# A nanobody against ribosomal protein uS8

A tyrosine ends the chain of uS8, a protein of the bacterial small ribosomal subunit. It sits on a strand, and together with a neighboring loop bearing a leucine, an asparagine and another tyrosine, it offers a nanobody a largely hydrophobic patch bordered by polar and charged side chains. All the structures and binding outcomes described here come from computation, and none has been measured.

The target sequence is: MMMTDPIADMLTRIRNAVLAGRRSVEIPASKLKKALAEILQKEGFVEQIELTDAKPAMLMLTLTYRGKQPAIHHIARESKPGHRQYRPADELTSVLNGYGISIISTSQGLMTNKEARKRGIGGEVICSVY

The starting nanobody is: QVQLQESGGGLVQAGGSLRLSCAASGTISSAVLVGWYRQAPGKERELVAGIFEDGTPIYADSVKGRFTISRDNAKNTVYLQMNSLKPEDTAVYYCAVFYPSRYSSYRVLEYWGQGTQVTVSS

Modelled complex:
């Protein structure tokens, strides 16, 4: 059910947009989804984030492209409501030896696997991107 | 159990060229990513160039326009043509191949060559 895993819905919308060659994607807005999108922007996968005036409010993500090549090649949900993926800091492994990222939900908020390891905190592995 | 053997490294003057080759003992066409990483002394290993399973090439920003990656799937070989070399390109270059894991989309089966030294003198 879409309502029971809104992060999976967000990631599916992004993945579908990338596969279709679209430069933007609309996602129902929430604080959690905005925080995730901001990490994608900081890491170079998303160029711009806009909150629309629509009802209900939407996040408009402008996806990063280098020519015809999207910056996002792969984006996948890791932790699910029925099968959570919690890792201590020393078990947060790299994605393609540092080329990609994973996004971790920690007691200090969402951050990349590299940032979580640097701070010495673990958390729930939400998704992987490369 | 894939074994990777690099060749083509060496000493070259700045502005020169080298061509690296990596022969794999198994198929590379199904790899999530196959390519080249490098590690300079005291630095973290970084991606230089790779090819995703769909043939899409990627390059580190520092080598775009100077390096060209290619592969020959029939020979299970990946190549890195390195032109306009700079002293900053000095590093050990590693061939790597990453395969899908059936247990996690972010954990992959990874195999590495032993590395080949590239030294660019000024």
């Amino acid at each position: 059910m879409m309502m029971t895993d809104p992060i999976a819905d967000m990631l599916t919308r992004i993945r579908n947009a990338v596969l279709a060659g679209r430069r933007s994607v609309e996602i129902p807005a929430s604080k959690l989804k905005k925080a995730l999108a901001e990490i994608l922007q900081k890491e170079g996968f998303v160029e711009q984030i806009e909150l629309t005036d629509a009802k209900p409010a939407m996040l408009m993500l402008t996806l990063t492209y280098r020519g015809k090549q999207p910056a996002i090649h792969h984006i996948a949900r890791e932790s699910k409501p029925g099968h959570r993926q919690y890792r201590p800091a020393d078990e947060l492994t790299s994605v393609l030896n540092g080329y990609g990222i994973s996004i971790i939900s920690t007691s200090q908020g969402l951050m990349t696997n590299k940032e979580a390891r640097k701070r010495g905190i673990g958390g729930e592995v939400i998704c992987s991107v490369y | 159990q894939v074994q990777l053997q690099e060749s083509g490294g060496g000493l070259v003057q700045a502005g020169g060229s080298l061509r690296l080759s990596c022969a794999a003992s198994g198929t590379i066409s199904s790899a999530v990513l196959v390519g080249w990483y490098r590690q300079a002394p005291g630095k973290e290993r970084e991606l230089v160039a790779g090819i995703f399973e769909d043939g899409t090439p990627i390059y580190a920003d520092s080598v775009k326009g100077r390096f060209t990656i290619s592969r020959d799937n029939a020979k299970n070989t990946v190549y890195l043509q390195m032109n306009s070399l700079k002293p900053e390109d000095t590093a050990v270059y590693y061939c790597a191949v990453f395969y899908p894991s059936r247990y996690s989309s972010y954990r992959v089966l990874e195999y590495w060559g032993q590395g080949t030294q590239v030294t660019v003198s000024s």

Residues are numbered sequentially along each chain, without an antibody numbering scheme. In the starting model, the binder's framework reaches the target's loop: Y37 hydrogen-bonds to the backbone of target L96, W112 rests against N97, and L47 lies against Y99. The binder's CDR1 and CDR2 meet target Y130, while CDR3 stretches from target L96 toward E78 and R87.

Each candidate carries one mutation and is compared with the working design, meaning the best sequence so far.

## S104F

The mutation puts a phenylalanine at binder position 104 in CDR3, where the serine only grazes target E78. The candidate scores about level with the working design, and the serine stays.

The new ring lies against target Q85 and R87. Aromatic faces can pair well with amide and guanidinium groups, but whatever is gained here may be offset by the cost of holding a bulky side chain in place on a loop.

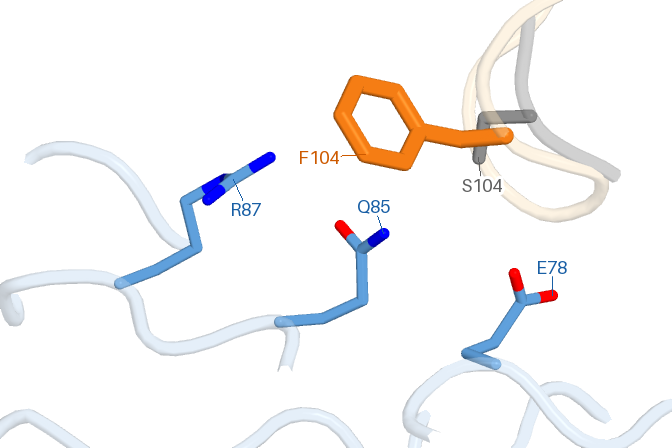
S104F near target E78, Q85 and R87, with the old side chain in gray, the new one in orange and target residues in blue. Dashes in these pictures mark polar contacts in a single prediction; the text counts only contacts that most of the models share.

## D54F

Binder D54, in CDR2, has only a marginal contact with target H73. Replacing it with phenylalanine is predicted to impair binding, so it is not adopted.

The model cannot place this candidate reliably, leaving no new contacts to interpret. Aspartate often supports tight turns, and its value here may lie in shaping CDR2.

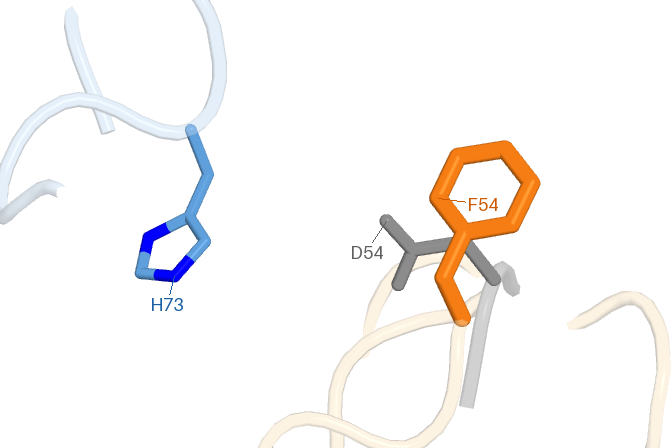
D54F beside target H73.

## R107W

Binder R107, in CDR3, sits close to target R87, bringing positive charges together. The change to tryptophan is predicted to stabilize the complex, and this candidate becomes the working design.

W107 makes no persistent contact with the target in this model. Next door, binder Y106 gains hydrogen bonds to the backbone and side chain of target T93 and leaves S128, while binder V108 loosens its contact with L96. Relief of the charge repulsion is the likeliest explanation, though the resettling of the loop may contribute.

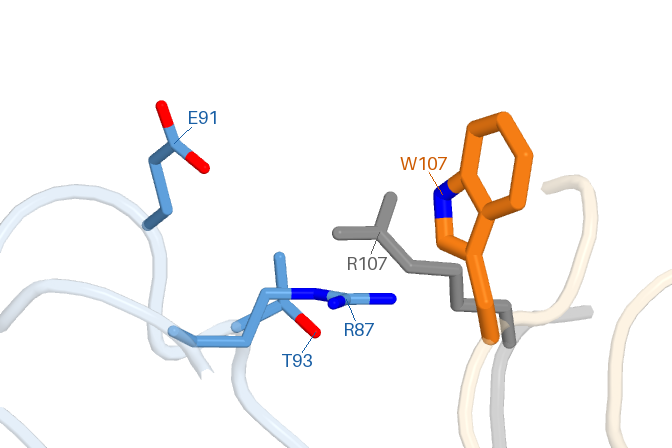
R107W with target R87, E91 and T93.

## V108F

The next CDR3 residue, binder V108, now just brushes target L96. With phenylalanine in its place, the nanobody is predicted to bind more tightly, and V108F joins R107W in the working design.

The ring reaches both L96 and Y130 of the target, probably filling hydrophobic space that valine is too short to occupy. The loop adjusts around it. Binder S105 gains a hydrogen bond to target S128, and Y106 returns to S128 while giving up its hydrogen bonds to E78 and T93. The new nonpolar contact seems to outweigh those losses.

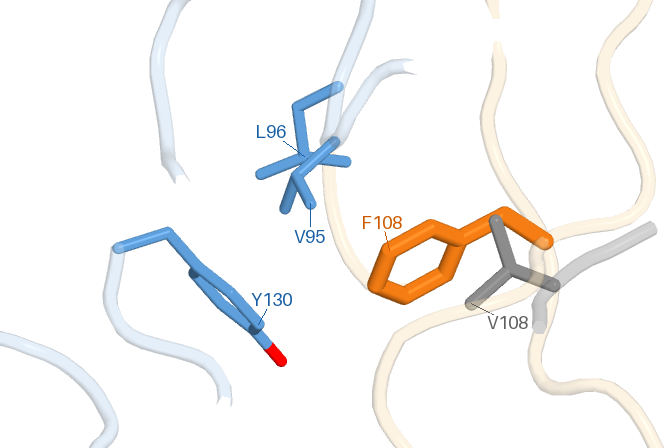
V108F with target V95, L96 and Y130.

## V32I

Binder V32, in CDR1, rests against target Y130. Isoleucine, longer by one carbon, leaves predicted binding essentially unchanged, and the valine is kept.

I32 meets the same tyrosine, and binder E53 picks up a hydrogen bond to target H73. The extra carbon finds no new partner, which suggests that valine already supplies what this contact needs.

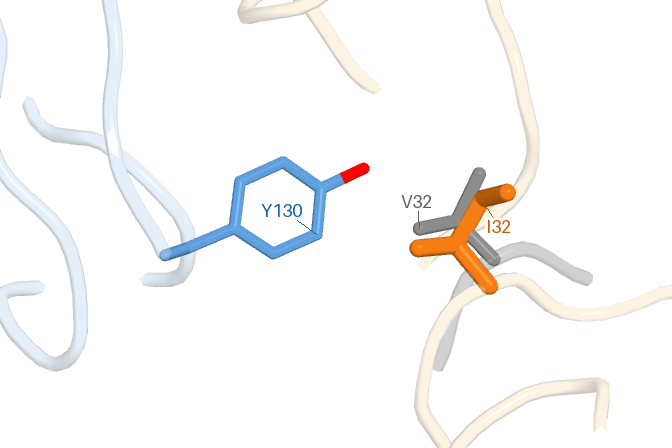
V32I beside target Y130.

## V32L

Leucine takes the place of the same binder valine against target Y130, moving the branch point away from the backbone. This candidate scores neither clearly above nor clearly below the working design, which stays as it is.

L32 keeps the Y130 contact. Binder F52 gains contact with target Y99 and E53 bonds to H73, while S105 loses its hydrogen bond to S128. In this background, the position seems to accept different aliphatic shapes without rewarding the added size.

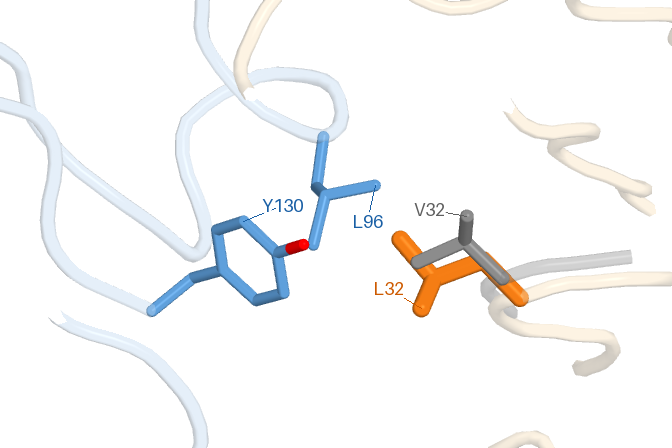
V32L with target L96 and Y130.

## L33S

Binder L33, also in CDR1, sits against target L96. Substituting serine is predicted to destabilize the complex severely, and the leucine is retained.

No dependable binding arrangement emerges for this candidate. A short, polar side chain presumably cannot replace the hydrophobic surface that one leucine offers the other.

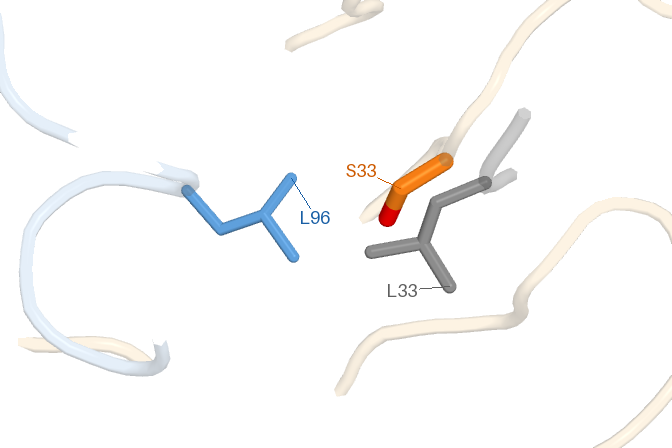
L33S beside target L96.

## F52I

Binder F52, in CDR2, spans target H73 and Y130. Isoleucine at this position scores far below the working design and is set aside.

The model gives no trustworthy placement for the complex. Isoleucine is still hydrophobic, so the loss points toward shape: a flat ring may fit between these aromatic target residues in a way that a branched chain cannot.

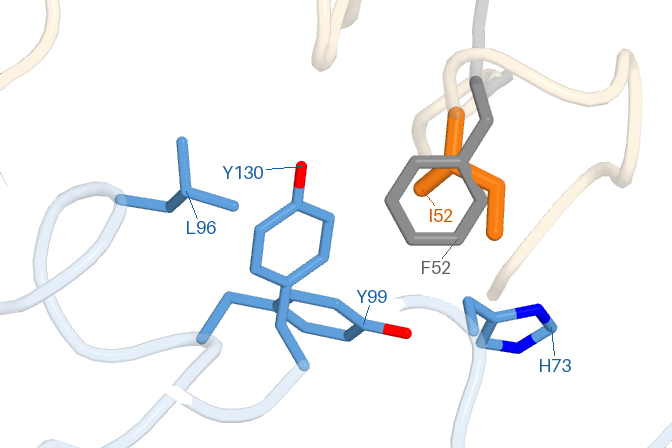
F52I with target H73, L96, Y99 and Y130.

## F52L

Here leucine, which branches at the same carbon as phenylalanine, replaces the binder's ring between target H73 and Y130. The candidate is predicted to bind much more weakly, so F52 stays.

L52 still touches H73 but no longer reaches Y130. Elsewhere, binder V32 meets target L96, T56 hydrogen-bonds to Q69 and S104 to E78, while Y106 leaves S128. These scattered gains apparently do not make up for a ring that bridges both target residues.

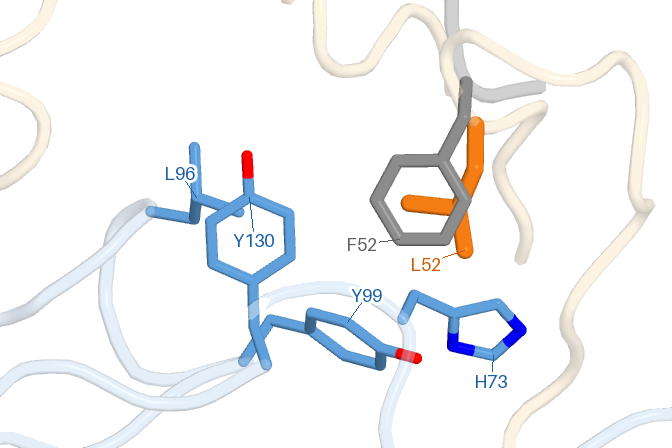
F52L with target H73, L96, Y99 and Y130.

## F52N

Asparagine offers a small, planar amide in place of the binder ring that contacts target H73 and Y130. It is predicted to impair binding greatly, and the working design is unchanged.

This candidate's position on the target remains uncertain. A flat group alone is apparently not enough, perhaps because the amide is both too short and too polar for the space.

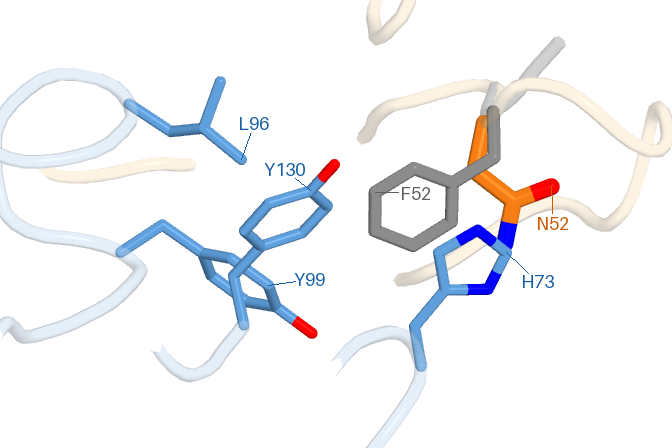
F52N, laid onto the working design's pose, with target H73, L96, Y99 and Y130.

## L33A

Alanine trims binder L33, the partner of target L96, to a methyl group. This mutation is expected to hurt binding badly and is not carried forward.

A33 contacts target Y99 instead of L96. Binder F52 also meets Y99, and the backbones of V34 and Y106 gain hydrogen bonds to Y99 and E78, respectively. Since alanine and serine both fare so poorly, the main problem is probably the lost hydrophobic bulk against L96, more than the polarity of serine.

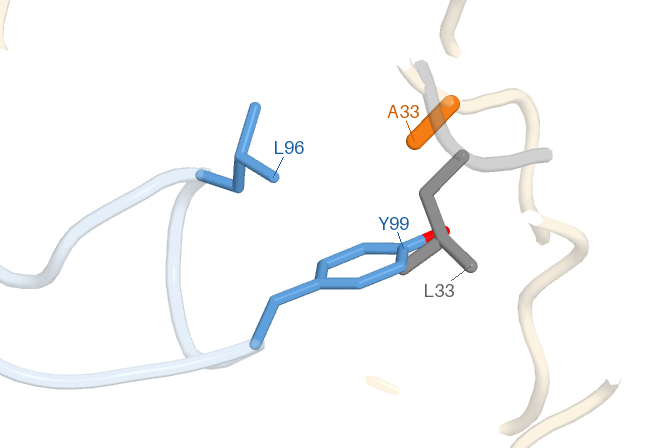
L33A with target L96 and Y99.

## F52S

Serine replaces binder F52, putting a small hydroxyl-bearing side chain where the ring meets target H73 and Y130. The candidate scores far below the working design and is dropped.

The model does not settle on a credible complex. Like the other nonaromatic replacements, serine probably leaves the space between these target rings unfilled.

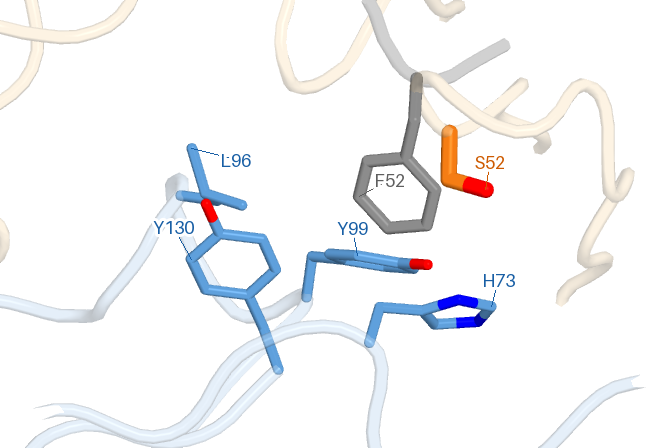
F52S with target H73, L96, Y99 and Y130.

## Y103G

Binder Y103, in CDR3, makes only glancing contact with target Q85. Changing it to glycine is predicted to improve binding, and the working design now carries Y103G/R107W/V108F.

G103 has no lasting target contact, but its neighbors shift. Binder S105 now hydrogen-bonds to target E78 and S128 through its backbone instead of its side chain, and Y106 moves from S128 onto Q85. Removing an underused ring and freeing the backbone may let the loop seat itself better.

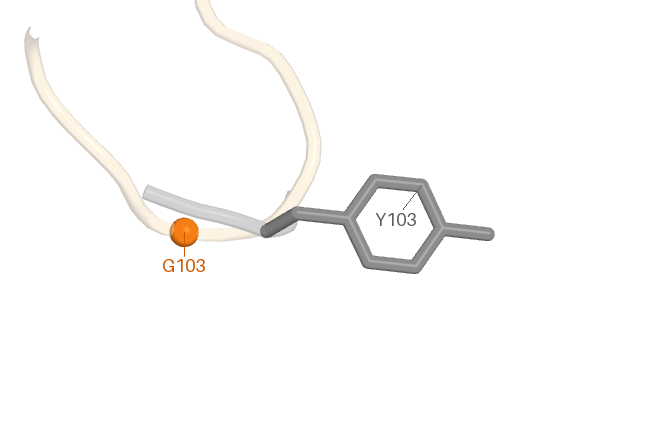
Y103G, with no target residue close enough to be drawn.

## F98L

Binder F98, at the base of CDR3, lies against target L96 and N97. Leucine here is predicted to destabilize the complex sharply, so the phenylalanine remains.

L98 keeps L96 but loses N97. Binder Y106 also loses its packing and hydrogen bond with target Q85, while T56 gains contact with Q69. The broad ring probably both covers the target's loop and braces the rest of CDR3.

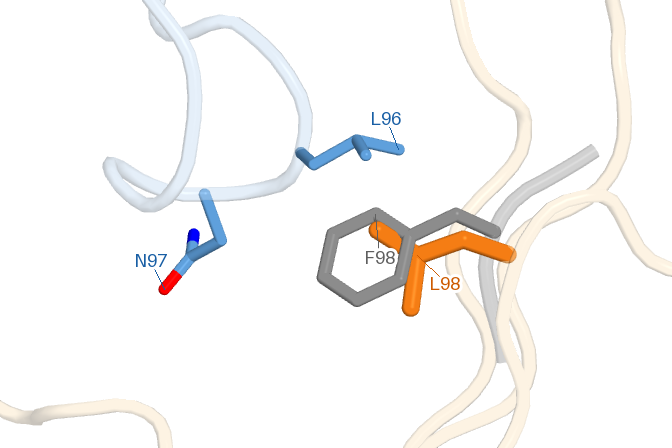
F98L with target L96 and N97.

## F52Y

In the current working design, binder F52 touches target H73, Y99 and Y130. Tyrosine keeps the ring and adds a hydroxyl. This candidate is predicted to bind more weakly and is not adopted, though the drop is smaller than those seen earlier with nonaromatic residues.

Y52 holds on to H73 and Y130 but loses Y99. The ring seems to preserve most of the fit, while the hydroxyl may crowd the site or lack a polar partner.

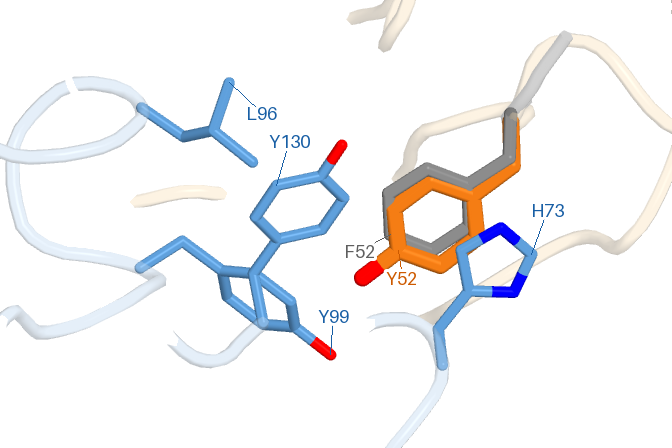
F52Y with target H73, L96, Y99 and Y130.

## V32I with G103 present

Isoleucine again replaces binder V32 against target Y130, now in a design that includes Y103G. The mutation is expected to hurt binding, and valine is kept.

I32 still meets Y130, and the differences lie elsewhere. Binder Y106 loses its packing on target Q85 and its hydrogen bonds to Q85 and R87, bonding instead to the backbone of T93. Binder T56 gains contact with Q69, and S104 bonds to E78. The local contact does not explain the decline, but the same mutation was neutral earlier, so its effect may depend on how CDR3 is seated.

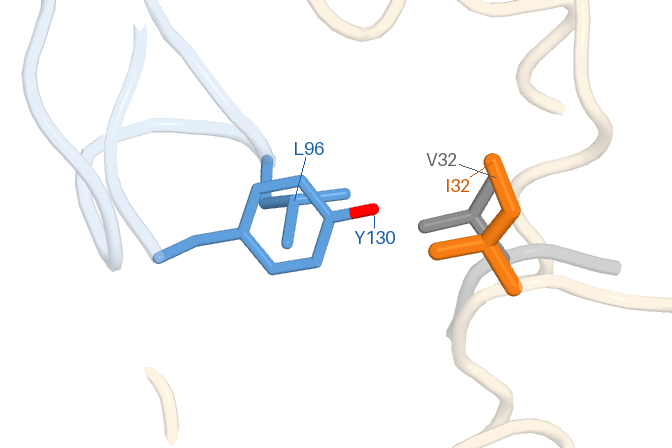
V32I with target L96 and Y130.

## The final design

The best design overall is Y103G/R107W/V108F. It scores far above the starting nanobody, and its interface is modelled with confidence.

Its sequence is: QVQLQESGGGLVQAGGSLRLSCAASGTISSAVLVGWYRQAPGKERELVAGIFEDGTPIYADSVKGRFTISRDNAKNTVYLQMNSLKPEDTAVYYCAVFYPSRGSSYWFLEYWGQGTQVTVSS

In this model, binder W107 lies against target R87, and F108 covers V95 and L96. Binder Y106 touches target E78, Q85 and V125 and hydrogen-bonds to Q85 and R87, while S105 bonds to H74, E78 and S128.

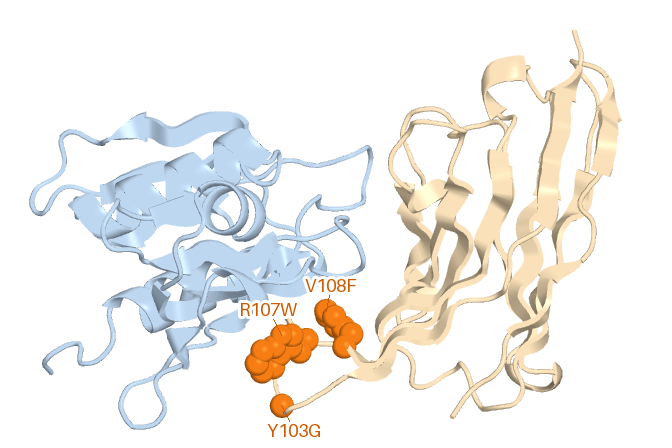
The final complex, with the target in pale blue, the binder in pale orange and the side chains that differ from the start as orange spheres.

## What this target wants from a binder

The predictions favor generous hydrophobic cover around target L96, supplied by binder L33, F98 and F108. Smaller side chains at 33 or 98 are heavily penalized. Among target H73, Y99 and Y130, they favor phenylalanine at binder position 52, with tyrosine a poorer substitute and the aliphatic and small polar residues far worse. Valine suffices at 32. Framework residues Y37, L47 and W112 also contact the target's loop, but were not varied.

On the more polar side, the predictions favor tryptophan over a positive charge at binder 107, near target R87, and glycine over tyrosine at 103, which seems to let S105 and Y106 settle. Binder K64 remains close to target R66, a like-charge pairing that went untested. Adding a ring where a residue only skims the target is no general recipe: it is predicted to help at 108, beside hydrophobic L96, but to make no clear difference at 104 and to hurt at 54.